# A nanobody against a spore coat protein U/FanG domain

Our target is a spore coat protein U/FanG domain-containing protein, possibly just one domain of it: MNFGNVTGGIPANIDQTATLTLTCLKNTAYQISLNNGQNNPAATSTRRMATTLGTGTYYLTYELYRDSARSLRWGNTLNVDTVGGTGSGSAQQLTIYGRVPPVTGQPPAGAYNDLVQVTITY

And here is the nanobody we start from: QVQLQESGGGLVQPGGSLRLSCAASGRIDSRYIASWFRQAPGKEREFVATASLGNGNTFYADSVQGRFTVSRDNAKNTVYLQMNSLKPEDTAVYYCAIGPWGTLSPGDYYWGQGTQVTVSS

The two are predicted to dock like this:
């Protein structure tokens, strides 16, 4: 998922999507978890992208959602905020809805990234 | 169909505690979650906490983690939100919502009417 480059401020939401493709056995119930990424503050679920400039590390908060209106966080708590379904025996596609909220001021320019682990539980 | 009624709101001083209740009428599926949301004046509704009615897994917003606890009494068909160490920024109308876990649409939830919590000296 690519939110674009940070070259100025972020005055409004930046929304993007990505596609997961999975193949599960027919009639097999599953859950898909997205972890909190690799840059979340300790003991929090806050997702952040990171960039390193000189001796400093800078962050931008982002979030991943299950719905197009971006109101239902896609998380990693089974039976709560994961996405469930039933395998068809064929490839199935799921959409991840991402958002970078607006920030005050001007964040340092750079490539901000994060890694999110996807876990399938069945 | 499910109907929800919140209670337990009120005025409390900073550092105080309140326990909100959400009584449900109707059948509650073990595939459901019970969630609490809140909305302060002039702000968008925000997620607070949730619990699975099946396996009991919970999840809390970062702003309330360690201060709020969600629980339930299956015999009474009631979900609770214990709020400790309350702060003025916790002032809001609190809503109970119940629906299937992992839904892709907020329209799949049943919603209560809301109860006011005010944290002020």
């Amino acid at each position: 998922m690519n939110f674009g480059n940070v070259t100025g401020g972020i005055p409004a939401n930046i929304d993007q999507t990505a596609t997961l493709t999975l193949t599960c056995l027919k009639n097999t119930a599953y859950q898909i978890s997205l972890n909190n990424g690799q840059n979340n503050p300790a003991a929090t679920s806050t997702r952040r992208m990171a960039t390193t400039l000189g001796t400093g590390t800078y962050y931008l908060t982002y979030e991943l959602y299950r719905d197009s209106a971006r109101s239902l966080r896609w998380g990693n708590t089974l039976n709560v905020d994961t996405v469930g379904g039933t395998g068809s025996g064929s490839a199935q596609q799921l959409t991840i809805y991402g958002r970078v909220p607006p920030v005050t001021g001007q964040p340092p320019a750079g490539a901000y990234n994060d890694l999110v682990q996807v876990t399938i539980t069945y | 169909q499910v109907q929800l009624q919140e209670s337990g709101g009120g005025l409390v001083q900073p550092g105080g505690s309140l326990r909100l209740s959400c009584a449900a009428s109707g059948r509650i599926d073990s595939r459901y979650i019970a969630s609490w949301f809140r909305q302060a004046p002039g702000k968008e509704r925000e997620f607070v906490a949730t619990a699975s009615l099946g396996n009991g897994n919970t999840f809390y917003a970062d702003s309330v983690q360690g201060r709020f606890t969600v629980s339930r009494d299956n015999a009474k068909n009631t979900v609770y939100l214990q709020m400790n160490s309350l702060k003025p920024e916790d002032t809001a109308v609190y809503y109970c919502a119940i629906g299937p876990w992992g839904t892709l649409s907020p329209g799949d939830y049943y919603w209560g009417q809301g109860t006011q919590v005010t944290v002020s000296s």

We number residues sequentially along each chain, without an antibody numbering scheme. The structures and binding effects you will hear about may be plausible, but all are computed, none measured.

The site is mostly loops: target residues Thr44 to Thr46, Arg66 and Asp67, Ser71 to Arg73, and Thr77 to Thr82, with Gln31 and Gly84 on strands. The nanobody meets it with CDR2 and CDR3, helped by Ile33 in CDR1 and Asp62 in the framework. We compare each mutant with the parent sequence, meaning the best design up to that point.

## CDR2 and CDR3 around target Val80

We begin in the nanobody's CDR2 with Thr50 to His, which is predicted to diminish binding sharply. The threonine rests against target Val80, whereas the mutant has no reliable docked structure. A bulky, polar ring probably fits poorly against that small hydrophobic side chain.

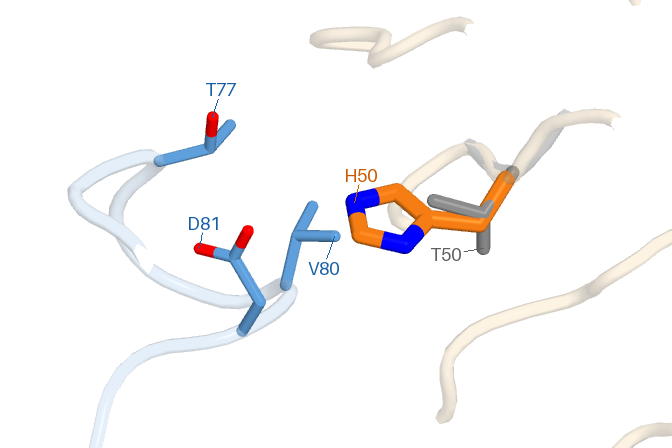
Thr50 to His, overlaid on the parent's pose near target Thr77, Val80 and Asp81, with the old side chain gray, the new one orange and target residues blue. Dashes in these pictures mark polar contacts in a single prediction; only those that persist from model to model count as bonds in the text.

Now take Asn55 to Tyr in CDR2, with Gly102 to Ile and Leu104 to Val in CDR3. Together they are predicted to diminish binding greatly. In the parent, Asn55 hydrogen-bonds to target Asn79, the Gly102 backbone bonds to target Arg66 and Val80, and Leu104 lies against Arg66. The mutant's placement is uncertain, and we cannot assign the loss to any one replacement.

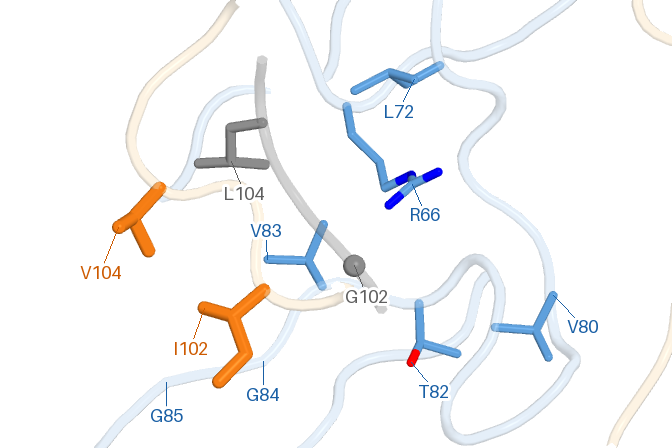
Gly102 to Ile and Leu104 to Val, with target Arg66, Leu72, Val80 and Thr82 to Gly85.

Next come Thr50 to Val in CDR2, and Pro100 to Arg and Pro106 to Leu in CDR3, a combination predicted to boost binding. Val50 keeps the contact with target Val80, with a methyl where the hydroxyl was. Leu106 touches target Leu72, as the proline did, and also reaches Ser71. Neither residue at position 100 makes a lasting contact.

Elsewhere, binder Asn55 gains a hydrogen bond to the target's Leu78 backbone, and Leu104 meets target Leu72. Binder Ile33 eases off Val80, while the backbone bonds from Gly102 to Val80 and Thr103 to Arg66 disappear. Better hydrophobic packing may outweigh those losses, though no replacement can take sole credit. All three go into the parent sequence.

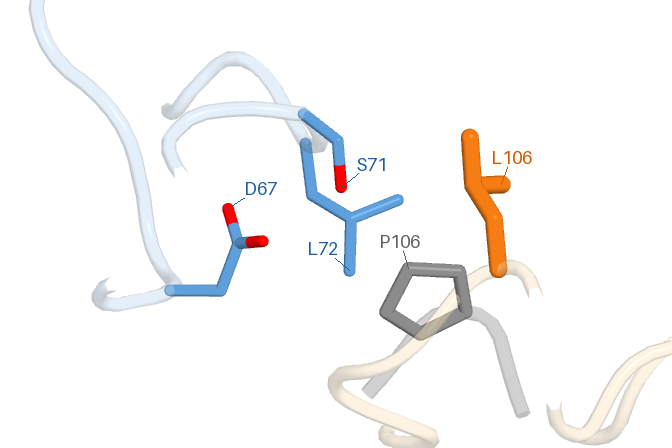
Pro106 to Leu beside target Asp67, Ser71 and Leu72.

With Leu104 to Ser in CDR3, predicted binding diminishes steeply. The leucine sits against target Leu72, and a short, polar serine presumably cannot supply that nonpolar surface. No dependable complex emerges, so leucine stays.

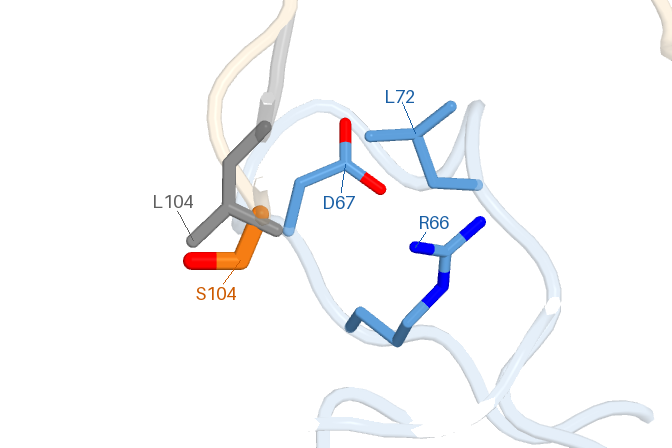
Leu104 to Ser near target Arg66, Asp67 and Leu72.

## CDR2 and CDR1 along target Thr77 to Val80

Thr58 to Asp, in CDR2, is also predicted to diminish binding severely. The threonine only grazes target Thr77, yet the mutant finds no convincing position. So faint a contact doesn't explain the result; perhaps the charge or the lost branching unsettles CDR2.

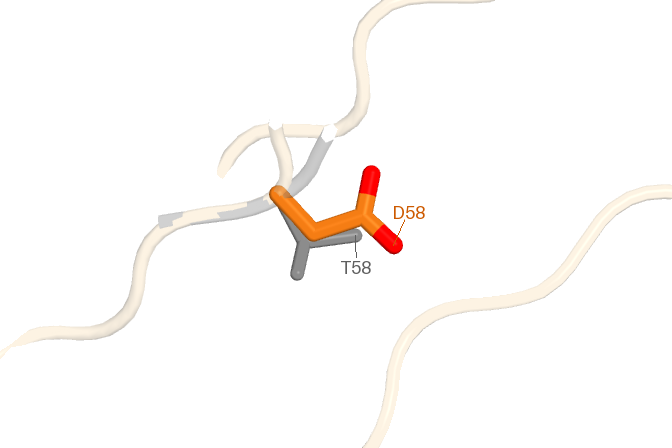
Thr58 to Asp, overlaid on the parent's pose, with no target residue near enough to be drawn.

In CDR1, Ile33 to Val is predicted to boost binding. Both side chains merely brush target Asn79 and Val80, and binder Leu104 loosens its contact with target Leu72. The contacts offer no clear reason for the gain, but Val33 is carried forward.

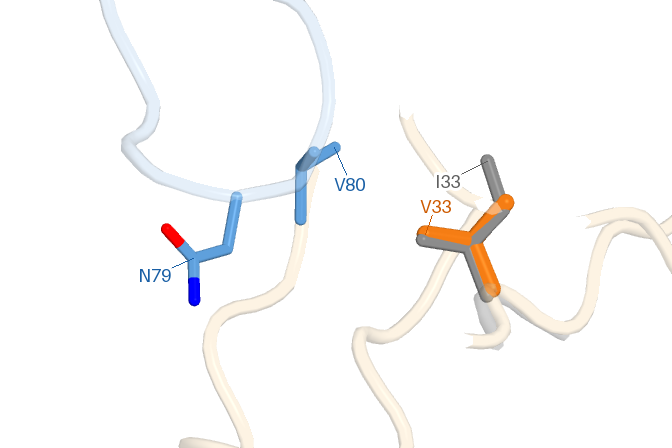
Ile33 to Val beside target Asn79 and Val80.

## CDR3, from target Leu72 to Gln31

What about Leu106 to Lys in CDR3? It is predicted to diminish binding heavily. The leucine covers target Ser71 and Leu72, and with lysine the complex can no longer be modelled with confidence. A charged group likely suits this patch poorly.

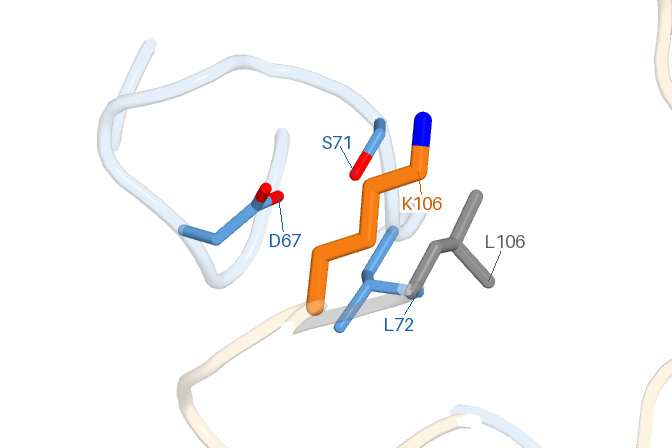
Leu106 to Lys near target Asp67, Ser71 and Leu72.

Leu104 to Tyr, in the same loop, is predicted to diminish binding substantially. In this parent, the leucine only skims target Arg66, Asp67 and Leu72. Tyrosine presses against Arg66 and Val83 and hydrogen-bonds to the Gly84 backbone, but binder Asn55 loses its bond to target Leu78. The ring may gain its local contacts by shifting the rest of the interface.

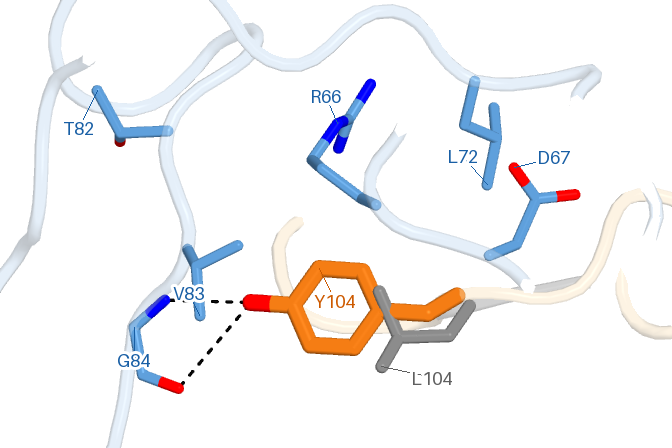
Leu104 to Tyr among target Arg66, Asp67, Leu72 and Thr82 to Gly84.

We stay in CDR3 for Trp101 to Phe, and here the prediction is a boost in binding. Tryptophan contacts target Gln31, Asn79, Val80, Thr82 and Gly84, and hydrogen-bonds to the Thr82 backbone. Phenylalanine gives up that bond and the Gly84 contact but keeps the rest. The smaller ring may simply sit more comfortably, and it joins the parent sequence.

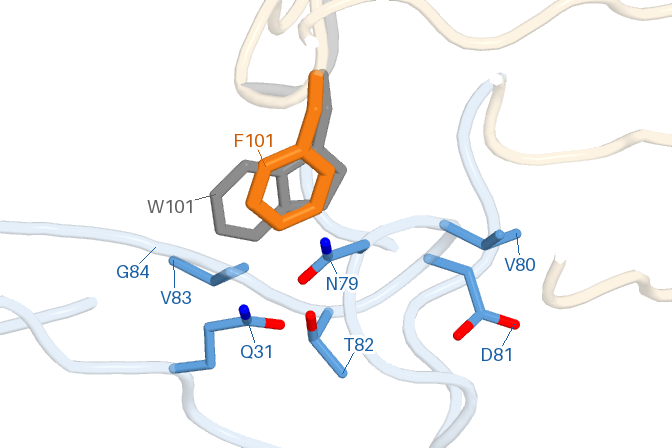
Trp101 to Phe against target Gln31 and Asn79 to Gly84.

Combining Phe101 to Trp, Thr103 to Ile and Gly107 to Ser, all in CDR3, is predicted to diminish binding. Tryptophan recovers the contact with target Gly84 and the bond to Thr82. Position 103 scarcely reaches target Leu72 either way, and position 107 has no stable contact. The result agrees with the preference we just saw for phenylalanine, although the other replacements may contribute.

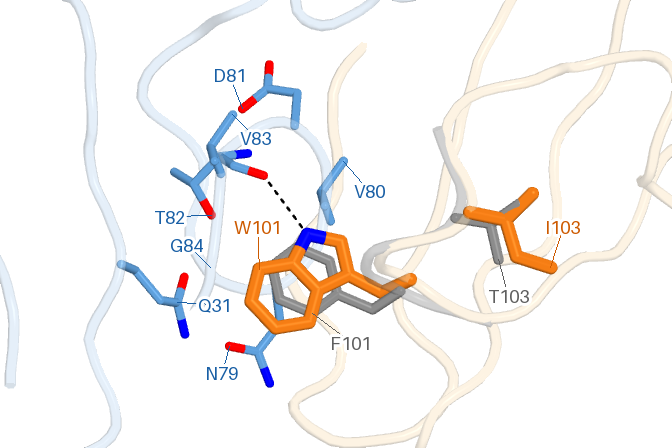
Phe101 to Trp and Thr103 to Ile, with target Gln31 and Asn79 to Gly84.

For Phe101 to Met, predicted binding diminishes dramatically. Methionine holds on to target Asn79 but lets go of Gln31, Val80 and Thr82. A flexible chain apparently cannot span these residues as a flat ring does.

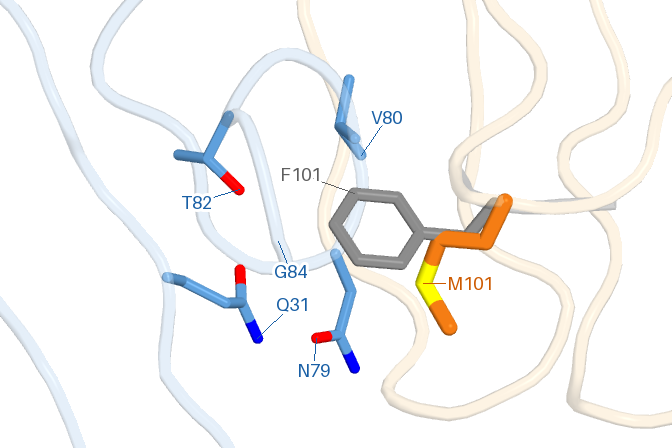
Phe101 to Met near target Gln31, Asn79, Val80, Thr82 and Gly84.

Phe101 to Leu, Leu104 to Ser and Leu106 to Asn, made together in CDR3, are predicted to diminish binding by a wide margin. The parent uses these positions to cover the target's Val80 patch, Arg66, and Ser71 with Leu72, respectively. The mutant has no trustworthy pose. Ser104 was already unfavorable alone, so we learn little about the other two.

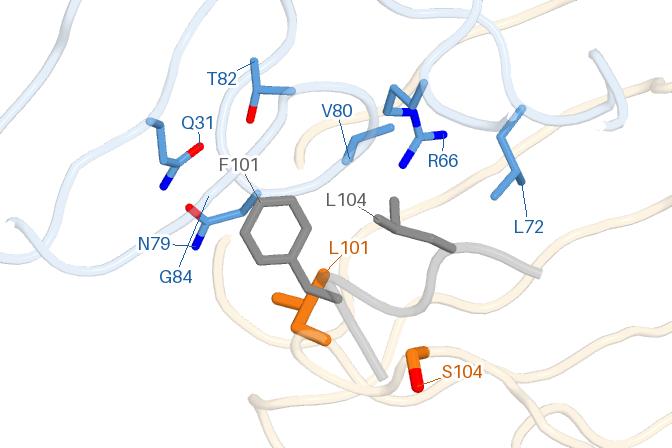
Phe101 to Leu and Leu104 to Ser, overlaid on the parent's pose, with target Gln31, Arg66, Leu72, Asn79, Val80, Thr82 and Gly84.

Gly102 to Tyr, right beside the phenylalanine, is predicted to diminish binding strongly. Neither residue contacts the target consistently. Look at binder Phe101, though: its backbone gains a hydrogen bond to target Arg66, while it loses its packing with Val80 and Thr82. Glycine may permit the loop shape that seats the ring.

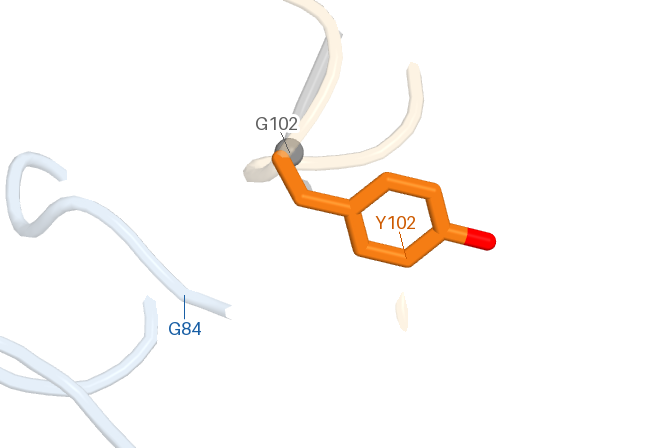
Gly102 to Tyr near target Gly84.

Farther along CDR3, Tyr109 to Leu is predicted to diminish binding markedly. The tyrosine hardly touches target Leu72, yet the mutant cannot be placed reliably. Target contacts don't account for this, so the ring might be supporting the loop itself.

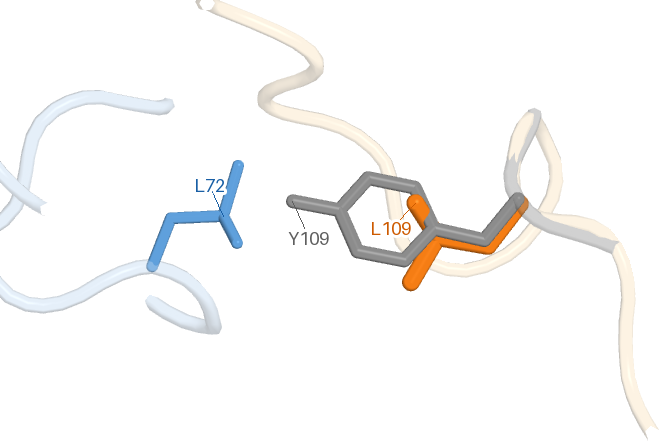
Tyr109 to Leu, overlaid on the parent's pose near target Leu72.

## CDR2 at target Asn79

Ser52 to Leu, in CDR2, is predicted to diminish binding considerably. The serine tucks against target Asn79, and the mutant yields no credible complex. There is probably too little room for leucine against this polar residue.

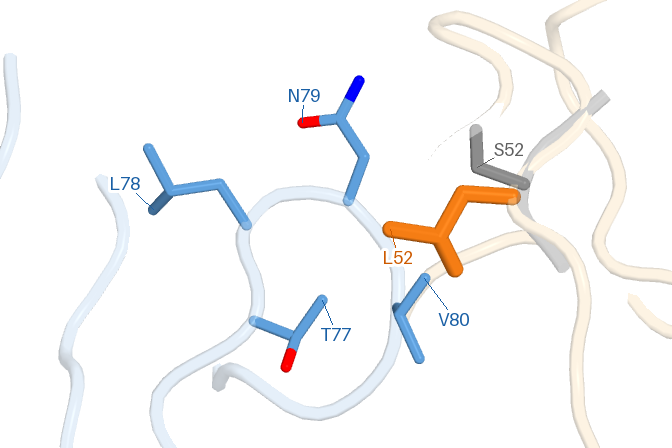
Ser52 to Leu, overlaid on the parent's pose beside target Thr77 to Val80.

## The interface as a whole

Our best design carries Ile33 to Val, Thr50 to Val, Pro100 to Arg, Trp101 to Phe and Pro106 to Leu: QVQLQESGGGLVQPGGSLRLSCAASGRIDSRYVASWFRQAPGKEREFVAVASLGNGNTFYADSVQGRFTVSRDNAKNTVYLQMNSLKPEDTAVYYCAIGRFGTLSLGDYYWGQGTQVTVSS

It is predicted to bind far better than the starting nanobody, with moderate confidence in the modelled interface.

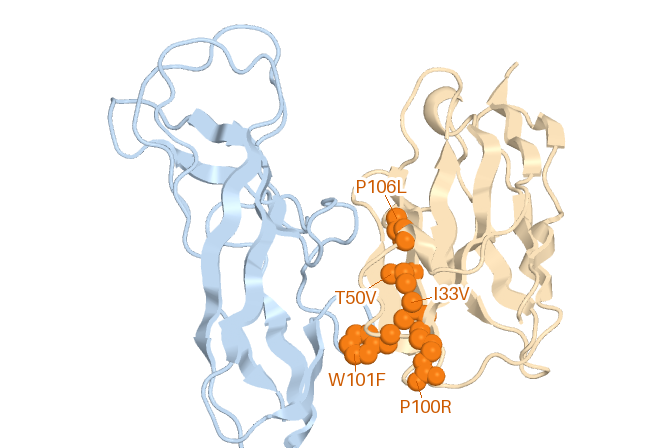
The final complex, with the target pale blue, the nanobody pale orange and side chains that differ from the start as orange spheres.

So what does this target want? The predictions favor compact hydrophobic side chains around its Val80: phenylalanine at binder position 101, ahead of tryptophan or methionine, and valine at 33. Valine at 50 and leucine at 106, over target Ser71 and Leu72, also belong to the favored design, though they arrived together with Arg100. Position 104, against target Arg66, prefers leucine to serine or tyrosine.

The polar side of the modelled interface uses a small Ser52 against target Asn79, with binder Asn55 and Asn57 bonding to the target's Leu78 backbone. Binder Phe59 lies on target Ser45 and Arg73, and Asp62 hydrogen-bonds to target Ser45 and Thr46. Asn57, Phe59 and Asp62 are never varied, so their alternatives are untested.

The predictions argue against bulk at binder positions 50, 52 and 102, against aspartate at 58 or lysine at 106, and against trading Tyr109 for leucine. And as the tryptophan at 101 and the tyrosine at 104 suggest, an extra hydrogen bond need not mean better predicted binding.